Target, the tRNA threonylcarbamoyladenosine biosynthesis protein TsaE from Candidatus Omnitrophota: MTVKTFSIDETIRVGERLASLLNKGDIIALIGDLGAGKTIFVKGLAKGLGIIEYNYVNSPTFTIIKEYNARFPLYHFDVYRLDEHSFLDTIDYKKYFYSDGITVIEWADKIKDILPEKYLEIRIENIKENERKIDFLGHGKRYMDLVKNGQWAL

Starting design, a 65-residue minibinder: QRRYKIRETHLFREKSKLSDEEVLNKFKEMLSGYFEEVYGQDFDDFEKKLKRKGDNYFLIIDIYI

This is the structural model for those sequences.
């Protein structure tokens, strides 16, 4: 499923709409180049989960995990500075991936072999100044069903 | 009024063996501007937990907003 957005606010709204369909334990893999809108999408997820001050959602250079209390716990990973070896060696990822929280992972393609079998893949591409292309791919029945019934994204 | 807790885990890599004081000073150098700009709060006022593994140094901080 593919959605186009034409502003930061529209990208936030797509994330917010997705959040209304999330359940505890959900895994979201965000993939895209620097500046594509991954963190903007996470702001939308946070907003939809009831984080009042979702503007605190950010991804500064040295931060690898941020944890928020919301309708479910939100675990925001940014693995830009890691590879699979350093991730496996240093991060107790099972505490997050197999929890009752929602885990969203920026740069998730860098840890592809560590991701659970079932997750939602989101690929964000910068088309031009304010235009983004957002592609959704479900891994496993739940996420395939979310993608198949993609009217929530509109 | 209800406050939100945000937990942040920060990382830097350094091959040199550092003391806890040196590690804290490094994180303070890296993060004081960020904490002041984003949270309006002094880095020194947070309770901090340090962890280390190999060349990786971690700082775990709970922020209340």
């Amino acid at each position: 499923m593919t959605v186009k957005t034409f502003s930061i606010d529209e990208t936030i709204r797509v994330g917010e709409r997705l959040a209304s369909l999330l359940n505890k334990g959900d895994i979201i893999a965000l993939i895209g180049d620097l500046g594509a809108g991954k963190t903007i999408f996470v702001k939308g997820l946070a907003k939809g989960l009831g984080i009042i001050e979702y503007n605190y959602v950010n991804s500064p250079t040295f931060t690898i995990i941020k944890e928020y209390n919301a309708r479910f716990p939100l675990y925001h990973f940014d693995v830009y500075r890691l590879d699979e070896h350093s991730f496996l060696d240093t991060i107790d990822y099972k505490k997050y991936f197999y929890s009752d929280g929602i885990t969203v992972i920026e740069w998730a393609d860098k840890i592809k072999d560590i991701l659970p079998e079932k997750y939602l893949e989101i690929r964000i591409e910068n088309i031009k100044e304010n235009e983004r292309k957002i592609d959704f791919l479900g891994h496993g029945k739940r996420y395939m069903d979310l993608v198949k019934n993609g009217q929530w994204a509109l | 009024q209800r406050r939100y807790k945000i937990r942040e885990t920060h990382l830097f890599r350094e091959k040199s063996k550092l003391s806890d004081e040196e590690v804290l000073n490094k994180f303070k150098e890296m993060l004081s501007g960020y904490f002041e700009e984003v949270y309006g709060q002094d880095f020194d006022d947070f309770e901090k937990k340090l962890k280390r593994k190999g060349d990786n140094y971690f700082l775990i901080i709970d922020i209340y907003i």

The site centres on an exposed strand of the target, I64 to N69, and the loop leading into it through P60, F62 and T63. Target I52, E53, Y56 and N58 lie on one side, and R81, L82, S86, D89 and T90 on the other. The binder's first strand pairs with target F62, I64, I65 and E67 through backbone hydrogen bonds, while its helix covers the surface from F62 to Y56.

Every structure and outcome here comes from prediction, and nothing has been measured. Each design mutates the binder and is compared with the reference, the best design so far.

## Design 1: positions 7, 13 and 31

R7Y+R13K+L31A ranks far lower than the starting design. Y7 keeps the backbone pairing with target E67, but K13 loses the arginine's hydrogen bonds to target S86 and the R81 backbone. A31 only grazes target F62, and its smaller size may loosen the binder's own fold. These effects cannot be separated.

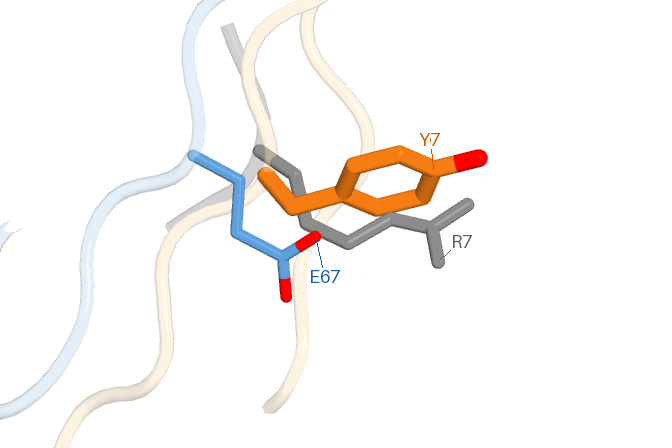
R7Y beside target E67, with the old side chain gray, the new one orange and target residues blue. Each close-up shows one of several predicted models, with close polar atoms joined by dashes; the description keeps to bonds found in a majority of the models.

## Design 2: position 17

K17G is predicted to be neutral. Neither residue makes steady contact with the target from this loop. Binder L11 gains contacts with target R81 and L82, but to no evident advantage, and the reference stays.

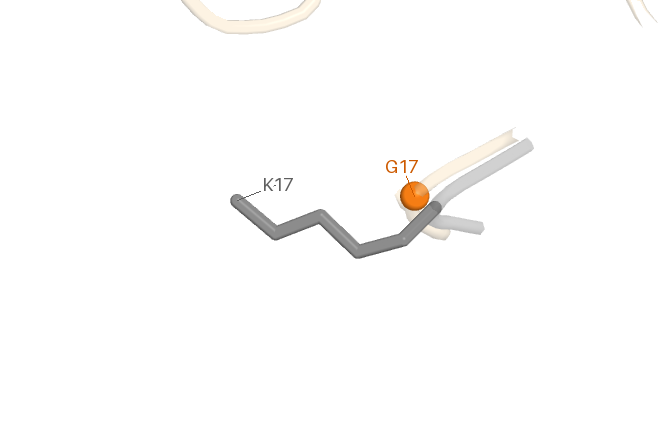
K17G, with no target residue close enough to draw.

## Design 3: positions 7, 10 and 39

R7K+H10F+Y39L ranks about level with the reference. K7 preserves both the positive charge and the contact with target E67. F10 gives up a hydrogen bond to target T63 but lies against F62 and T63, while L39 loses the bond to target K66 and most of its contact with Y56. Neither hydrogen bond looks indispensable, though gains could be masking losses.

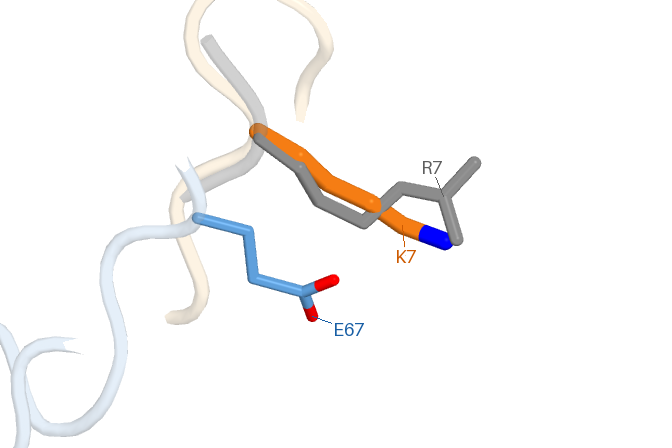
R7K next to target E67.

## Design 4: positions 4, 8 and 58

Y4R+E8M+F58A scores below the reference. R4 gains a salt bridge to target E53, while M8, being uncharged, loses the one to target K66. A58 withdraws from target I64 and hardly reaches T90. The new charge pair apparently does not make up for the other changes.

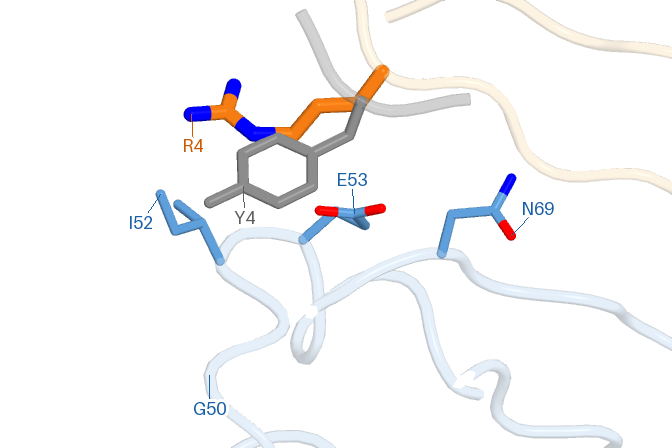
Y4R among target G50, I52, E53 and N69.

## Design 5: position 65

I65V is predicted to bind more tightly and becomes the reference. The binder's last residue still rests against target Y56 and now meets E53, as do binder Y4 and I6, although V38 slips off Y56. Removing one carbon plausibly lets this end of the sheet settle closer to the target.

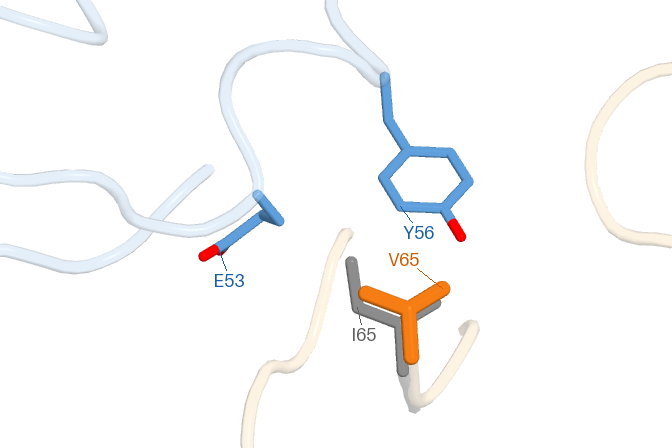
I65V beside target E53 and Y56.

## Design 6: positions 8, 11 and 39

E8N+L11Q+Y39R is predicted to be strongly deleterious. N8 touches target K66 but cannot form the salt bridge. Q11 keeps the backbone bond to target F62 while setting a polar amide against hydrophobic I64. R39 trades its hydrogen bond to target K66 for one to Y56. That lysine thus loses an acidic partner and gains a positive neighbour, a likely part of the cost.

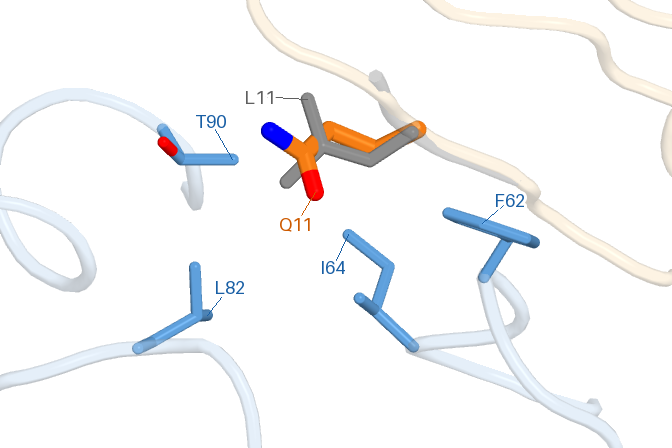
L11Q among target F62, I64, L82 and T90.

## Design 7: positions 35, 38 and 58

F35L+V38F+F58V ranks higher, and all three mutations are carried forward in the new reference. F38 lies against target Y56 and N58, which the valine only brushed. V58 retreats from target I64 and T90, while binder L11 now reaches target L82 and T90. Position 35 has no steady target contact before or after. The added aromatic surface at 38 is an appealing explanation, but no mutation is tested alone.

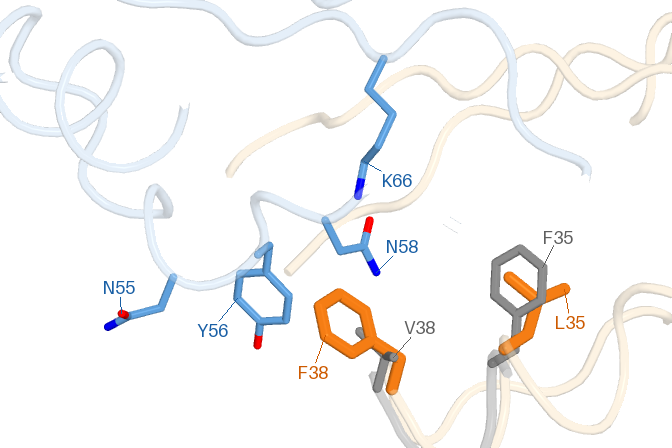
V38F and F35L, shown with target N55, Y56, N58 and K66.

## Design 8: positions 7, 10 and 31

R7F+H10L+L31V scores far below the reference. The complex is not predicted reliably, so new contacts cannot be read. The mutations remove the positive charge beside target E67, the side-chain hydrogen bond to T63, and some of the bulk of L31, which in this reference touches target F62.

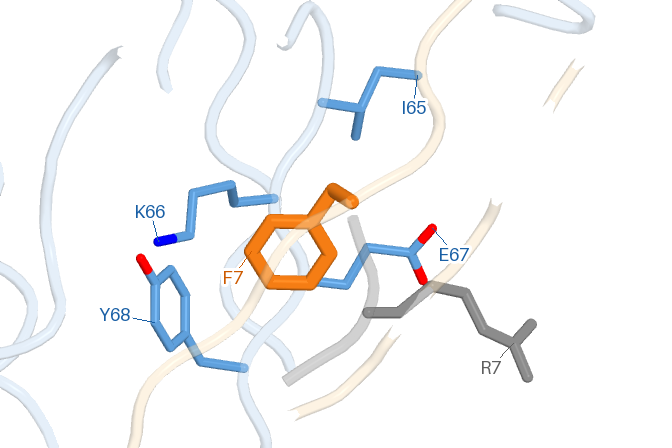
R7F laid onto the reference pose, with target I65, K66, E67 and Y68.

## Design 9: positions 7, 8 and 39

With R7H+E8H+Y39E, the design is predicted to bind much more weakly. H7 still pairs with target E67 and H8 still touches K66, but the salt bridge is gone. E39 does not replace it, and abandons the tyrosine's contacts with target Y56 and K66. Binder I6 also leaves Y56, so a combined loss of charge pairing and packing may be responsible.

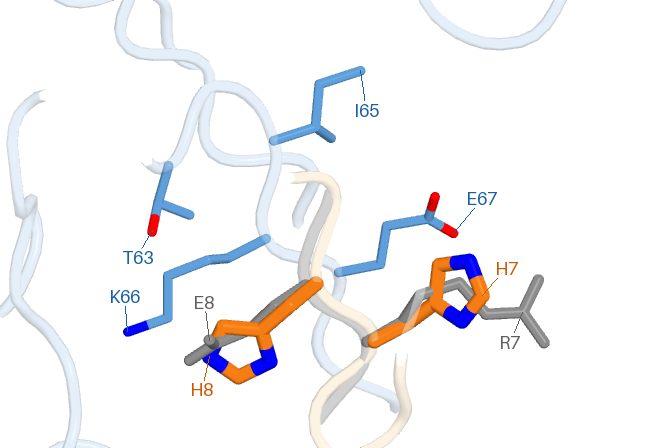
R7H and E8H along target T63, I65, K66 and E67.

## Design 10: position 4

Y4H leaves the ranking essentially unchanged and is not kept. Histidine meets target I52 and E53 just as tyrosine does, suggesting that a smaller, more polar ring is enough here.

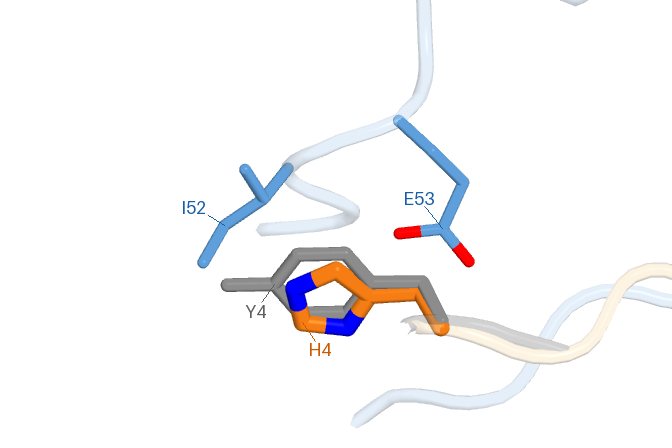
Y4H against target I52 and E53.

## Design 11: position 13

R13Q is predicted to make little difference. The hydrogen bond to the backbone of target R81 gives way to one with S86. The reference stays, but a positive charge seems unnecessary at this position.

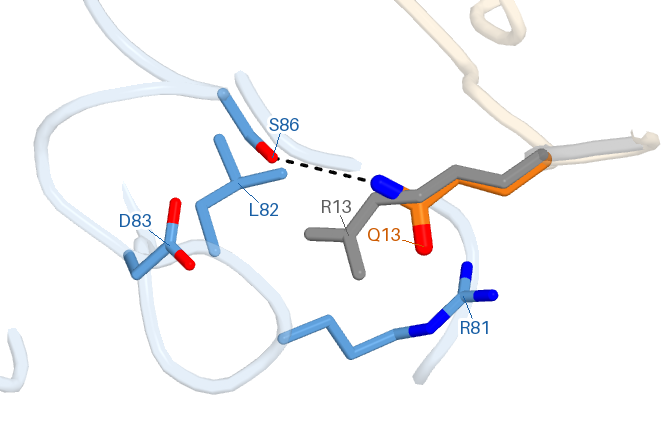
R13Q near target R81, L82, D83 and S86.

## Design 12: position 12

F12L scores on a par with the reference. Although it sits in the binding strand, neither side chain engages the target steadily. Binder L11 and N56 lose contact with target T90 at no clear cost.

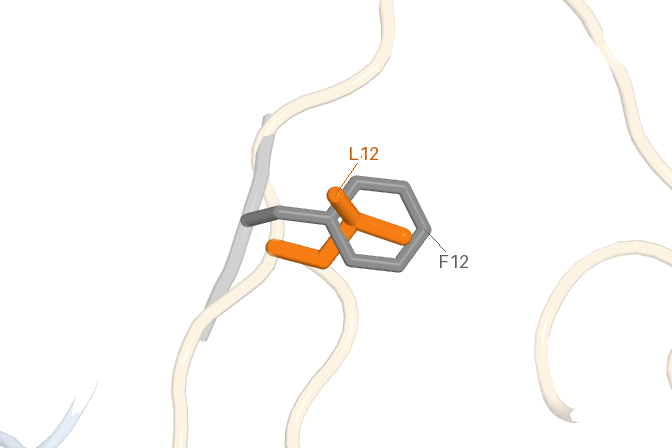
F12L, with no target residue within drawing range.

## Design 13: positions 7, 8 and 9

R7Y+E8V+T9V ranks much lower, and its placement on the target is uncertain. In the reference, this stretch pairs with target I64, I65 and E67 and forms the salt bridge to K66. Tyrosine and valine both suit strands, so the loss of charged and polar side chains is a likelier cause than backbone preference.

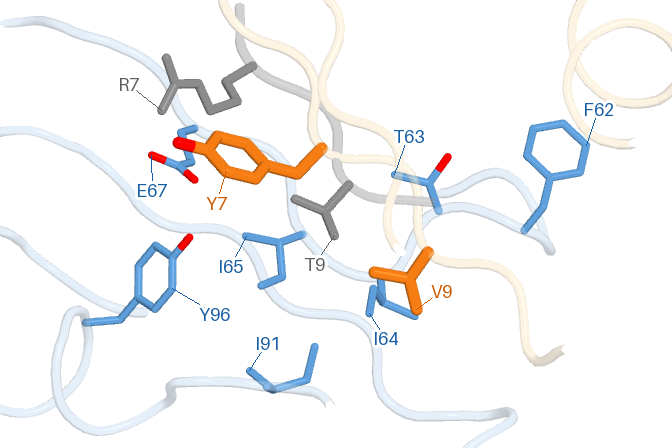
T9V and R7Y laid onto the reference pose, with target residues including I64, I65 and E67.

## Design 14: position 51

For K51I, the predicted effect is neutral. This position on the binder's second strand has no lasting target contact with either side chain, and the lysine stays.

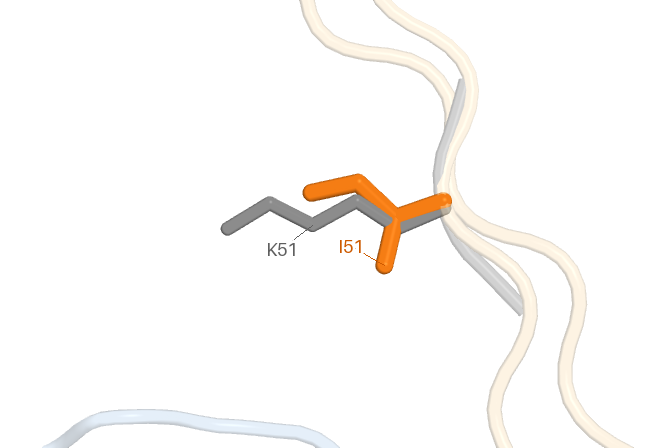
K51I, with no target residue near enough to show.

## Design 15: position 8

E8P alone is predicted to be severely deleterious, and yields no dependable model of the complex. Proline removes the charge facing target K66. It also lacks a backbone NH and probably distorts the pairing strand, so this result does not isolate the value of the salt bridge.

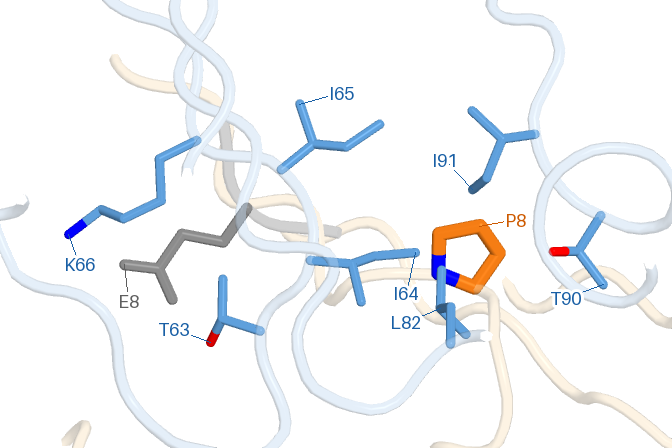
E8P laid onto the reference pose, with target residues including T63, I64, I65 and K66.

## Design 16: positions 8, 11 and 31

E8I+L11Y+L31V falls far below the reference in rank. I8 contacts target T63 and K66 without a salt bridge, and V31 scarcely reaches F62. Y11 touches target I64, T90 and I91 but loses L82 and the backbone bond to F62, and binder H10 loses its bond to T63. The larger ring may be prying this end of the strand away.

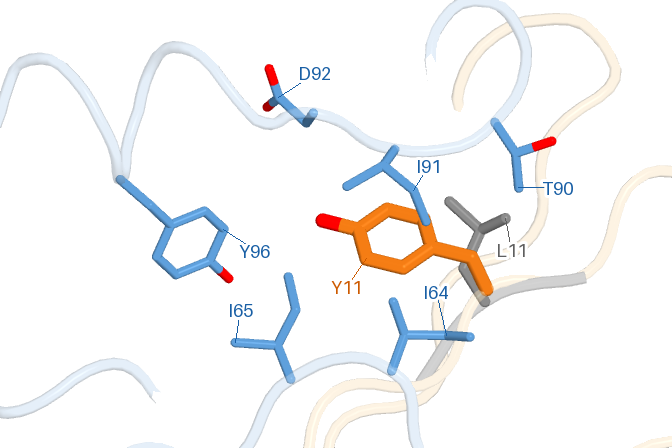
L11Y with the old binder laid onto the new pose, among target residues including I64, T90 and I91.

## Design 17: positions 5, 8 and 9

K5N+E8G+T9I is predicted to bind more weakly. N5 adds hydrogen bonds to target E53 and the N69 backbone, and I9 keeps the strand pairing while leaning on target I64 as well as I65. G8, however, loses the salt bridge to target K66 and makes the strand more flexible, which may outweigh those gains.

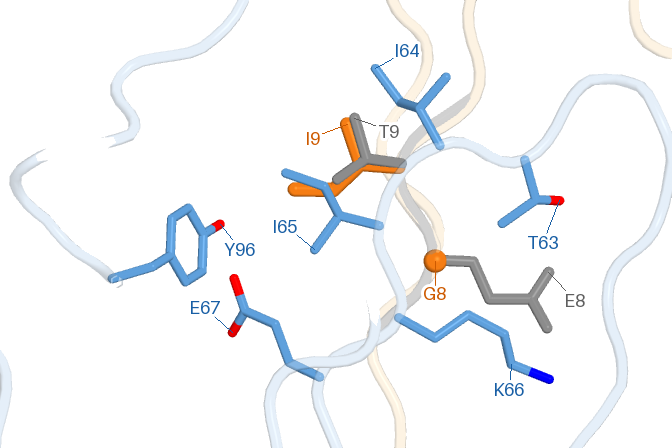
T9I and E8G with target residues including I64, I65 and K66.

## Design 18: positions 31, 34 and 39

L31I+Y34L+Y39M scores well below the reference, with no trustworthy binding arrangement. In the reference, L31 touches target F62, Y34 lies over P60 and bonds to N58, and Y39 meets Y56 and bonds to K66. Y39L was tolerated in design 3, so suspicion falls on positions 31 and 34, or on losing both tyrosines together.

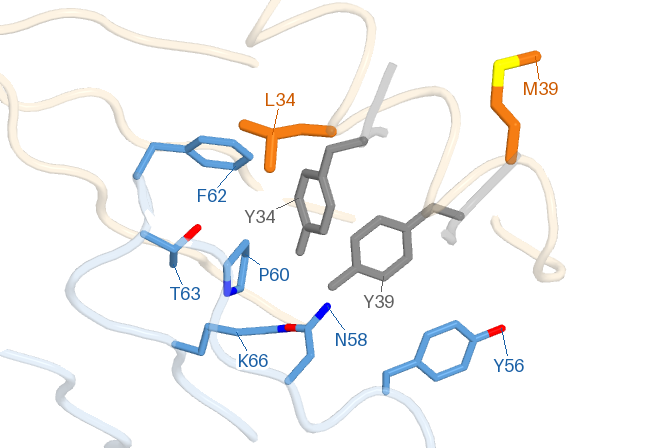
Y34L and Y39M laid onto the reference pose, with target residues including Y56, N58, P60 and K66.

## Design 19: positions 30, 38 and 56

M30I+F38Y+N56Q ranks alongside the reference and is not adopted. I30 keeps the contact with target F62. Y38 retains the packing against target Y56 and N58 and adds a hydrogen bond to the N55 backbone, while binder Q56 bonds to target T90. These extra bonds bring no evident gain, perhaps because water can satisfy the same groups.

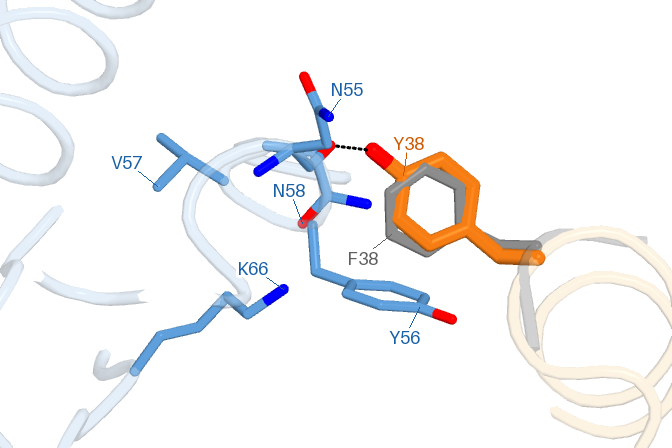
F38Y among target N55, Y56, V57, N58 and K66.

## What the predictions favor

The best design overall is design 7, which carries F35L+V38F+F58V+I65V, ranks higher than the start and has a confidently predicted interface.

Final sequence: QRRYKIRETHLFREKSKLSDEEVLNKFKEMLSGYLEEFYGQDFDDFEKKLKRKGDNYVLIIDIYV

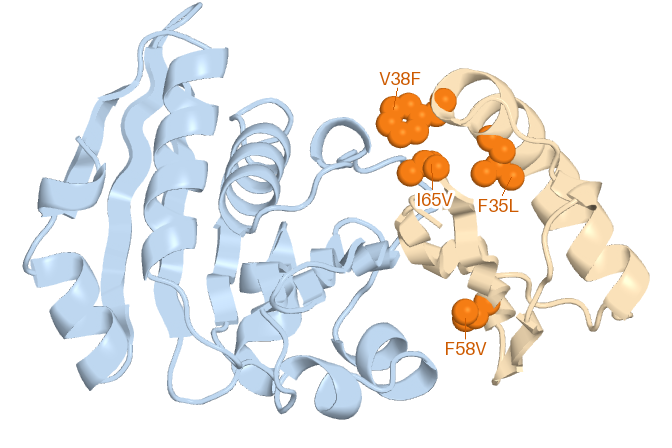
The final complex, with the target pale blue, the binder pale orange and side chains that differ from the start as orange spheres.

The predictions favor an intact binder strand from 7 to 11, paired with the target's exposed edge. Position 8 is best left as glutamate facing target K66: every design replacing it ranks lower, although only proline is tested alone. Position 7 appears to prefer arginine or lysine beside target E67, and position 11 a leucine against target I64 and L82. Aromatic residues at 7, and glutamine or tyrosine at 11, occur only in poorly ranked combinations.

On the binder's helix, the favored pattern is leucine at 31 against target F62, tyrosine at 34 over P60 and N58, and an aromatic ring at 38 against Y56. Tyrosine at 39 is a safer choice than a charged residue, and valine at 65 is predicted to improve on isoleucine. Binder positions 4, 12, 13, 17 and 51 each tolerate a substitution. The main things to avoid are proline in the pairing strand, loss of the acid facing target K66, and stripping the helix of its tyrosines or its leucine at 31.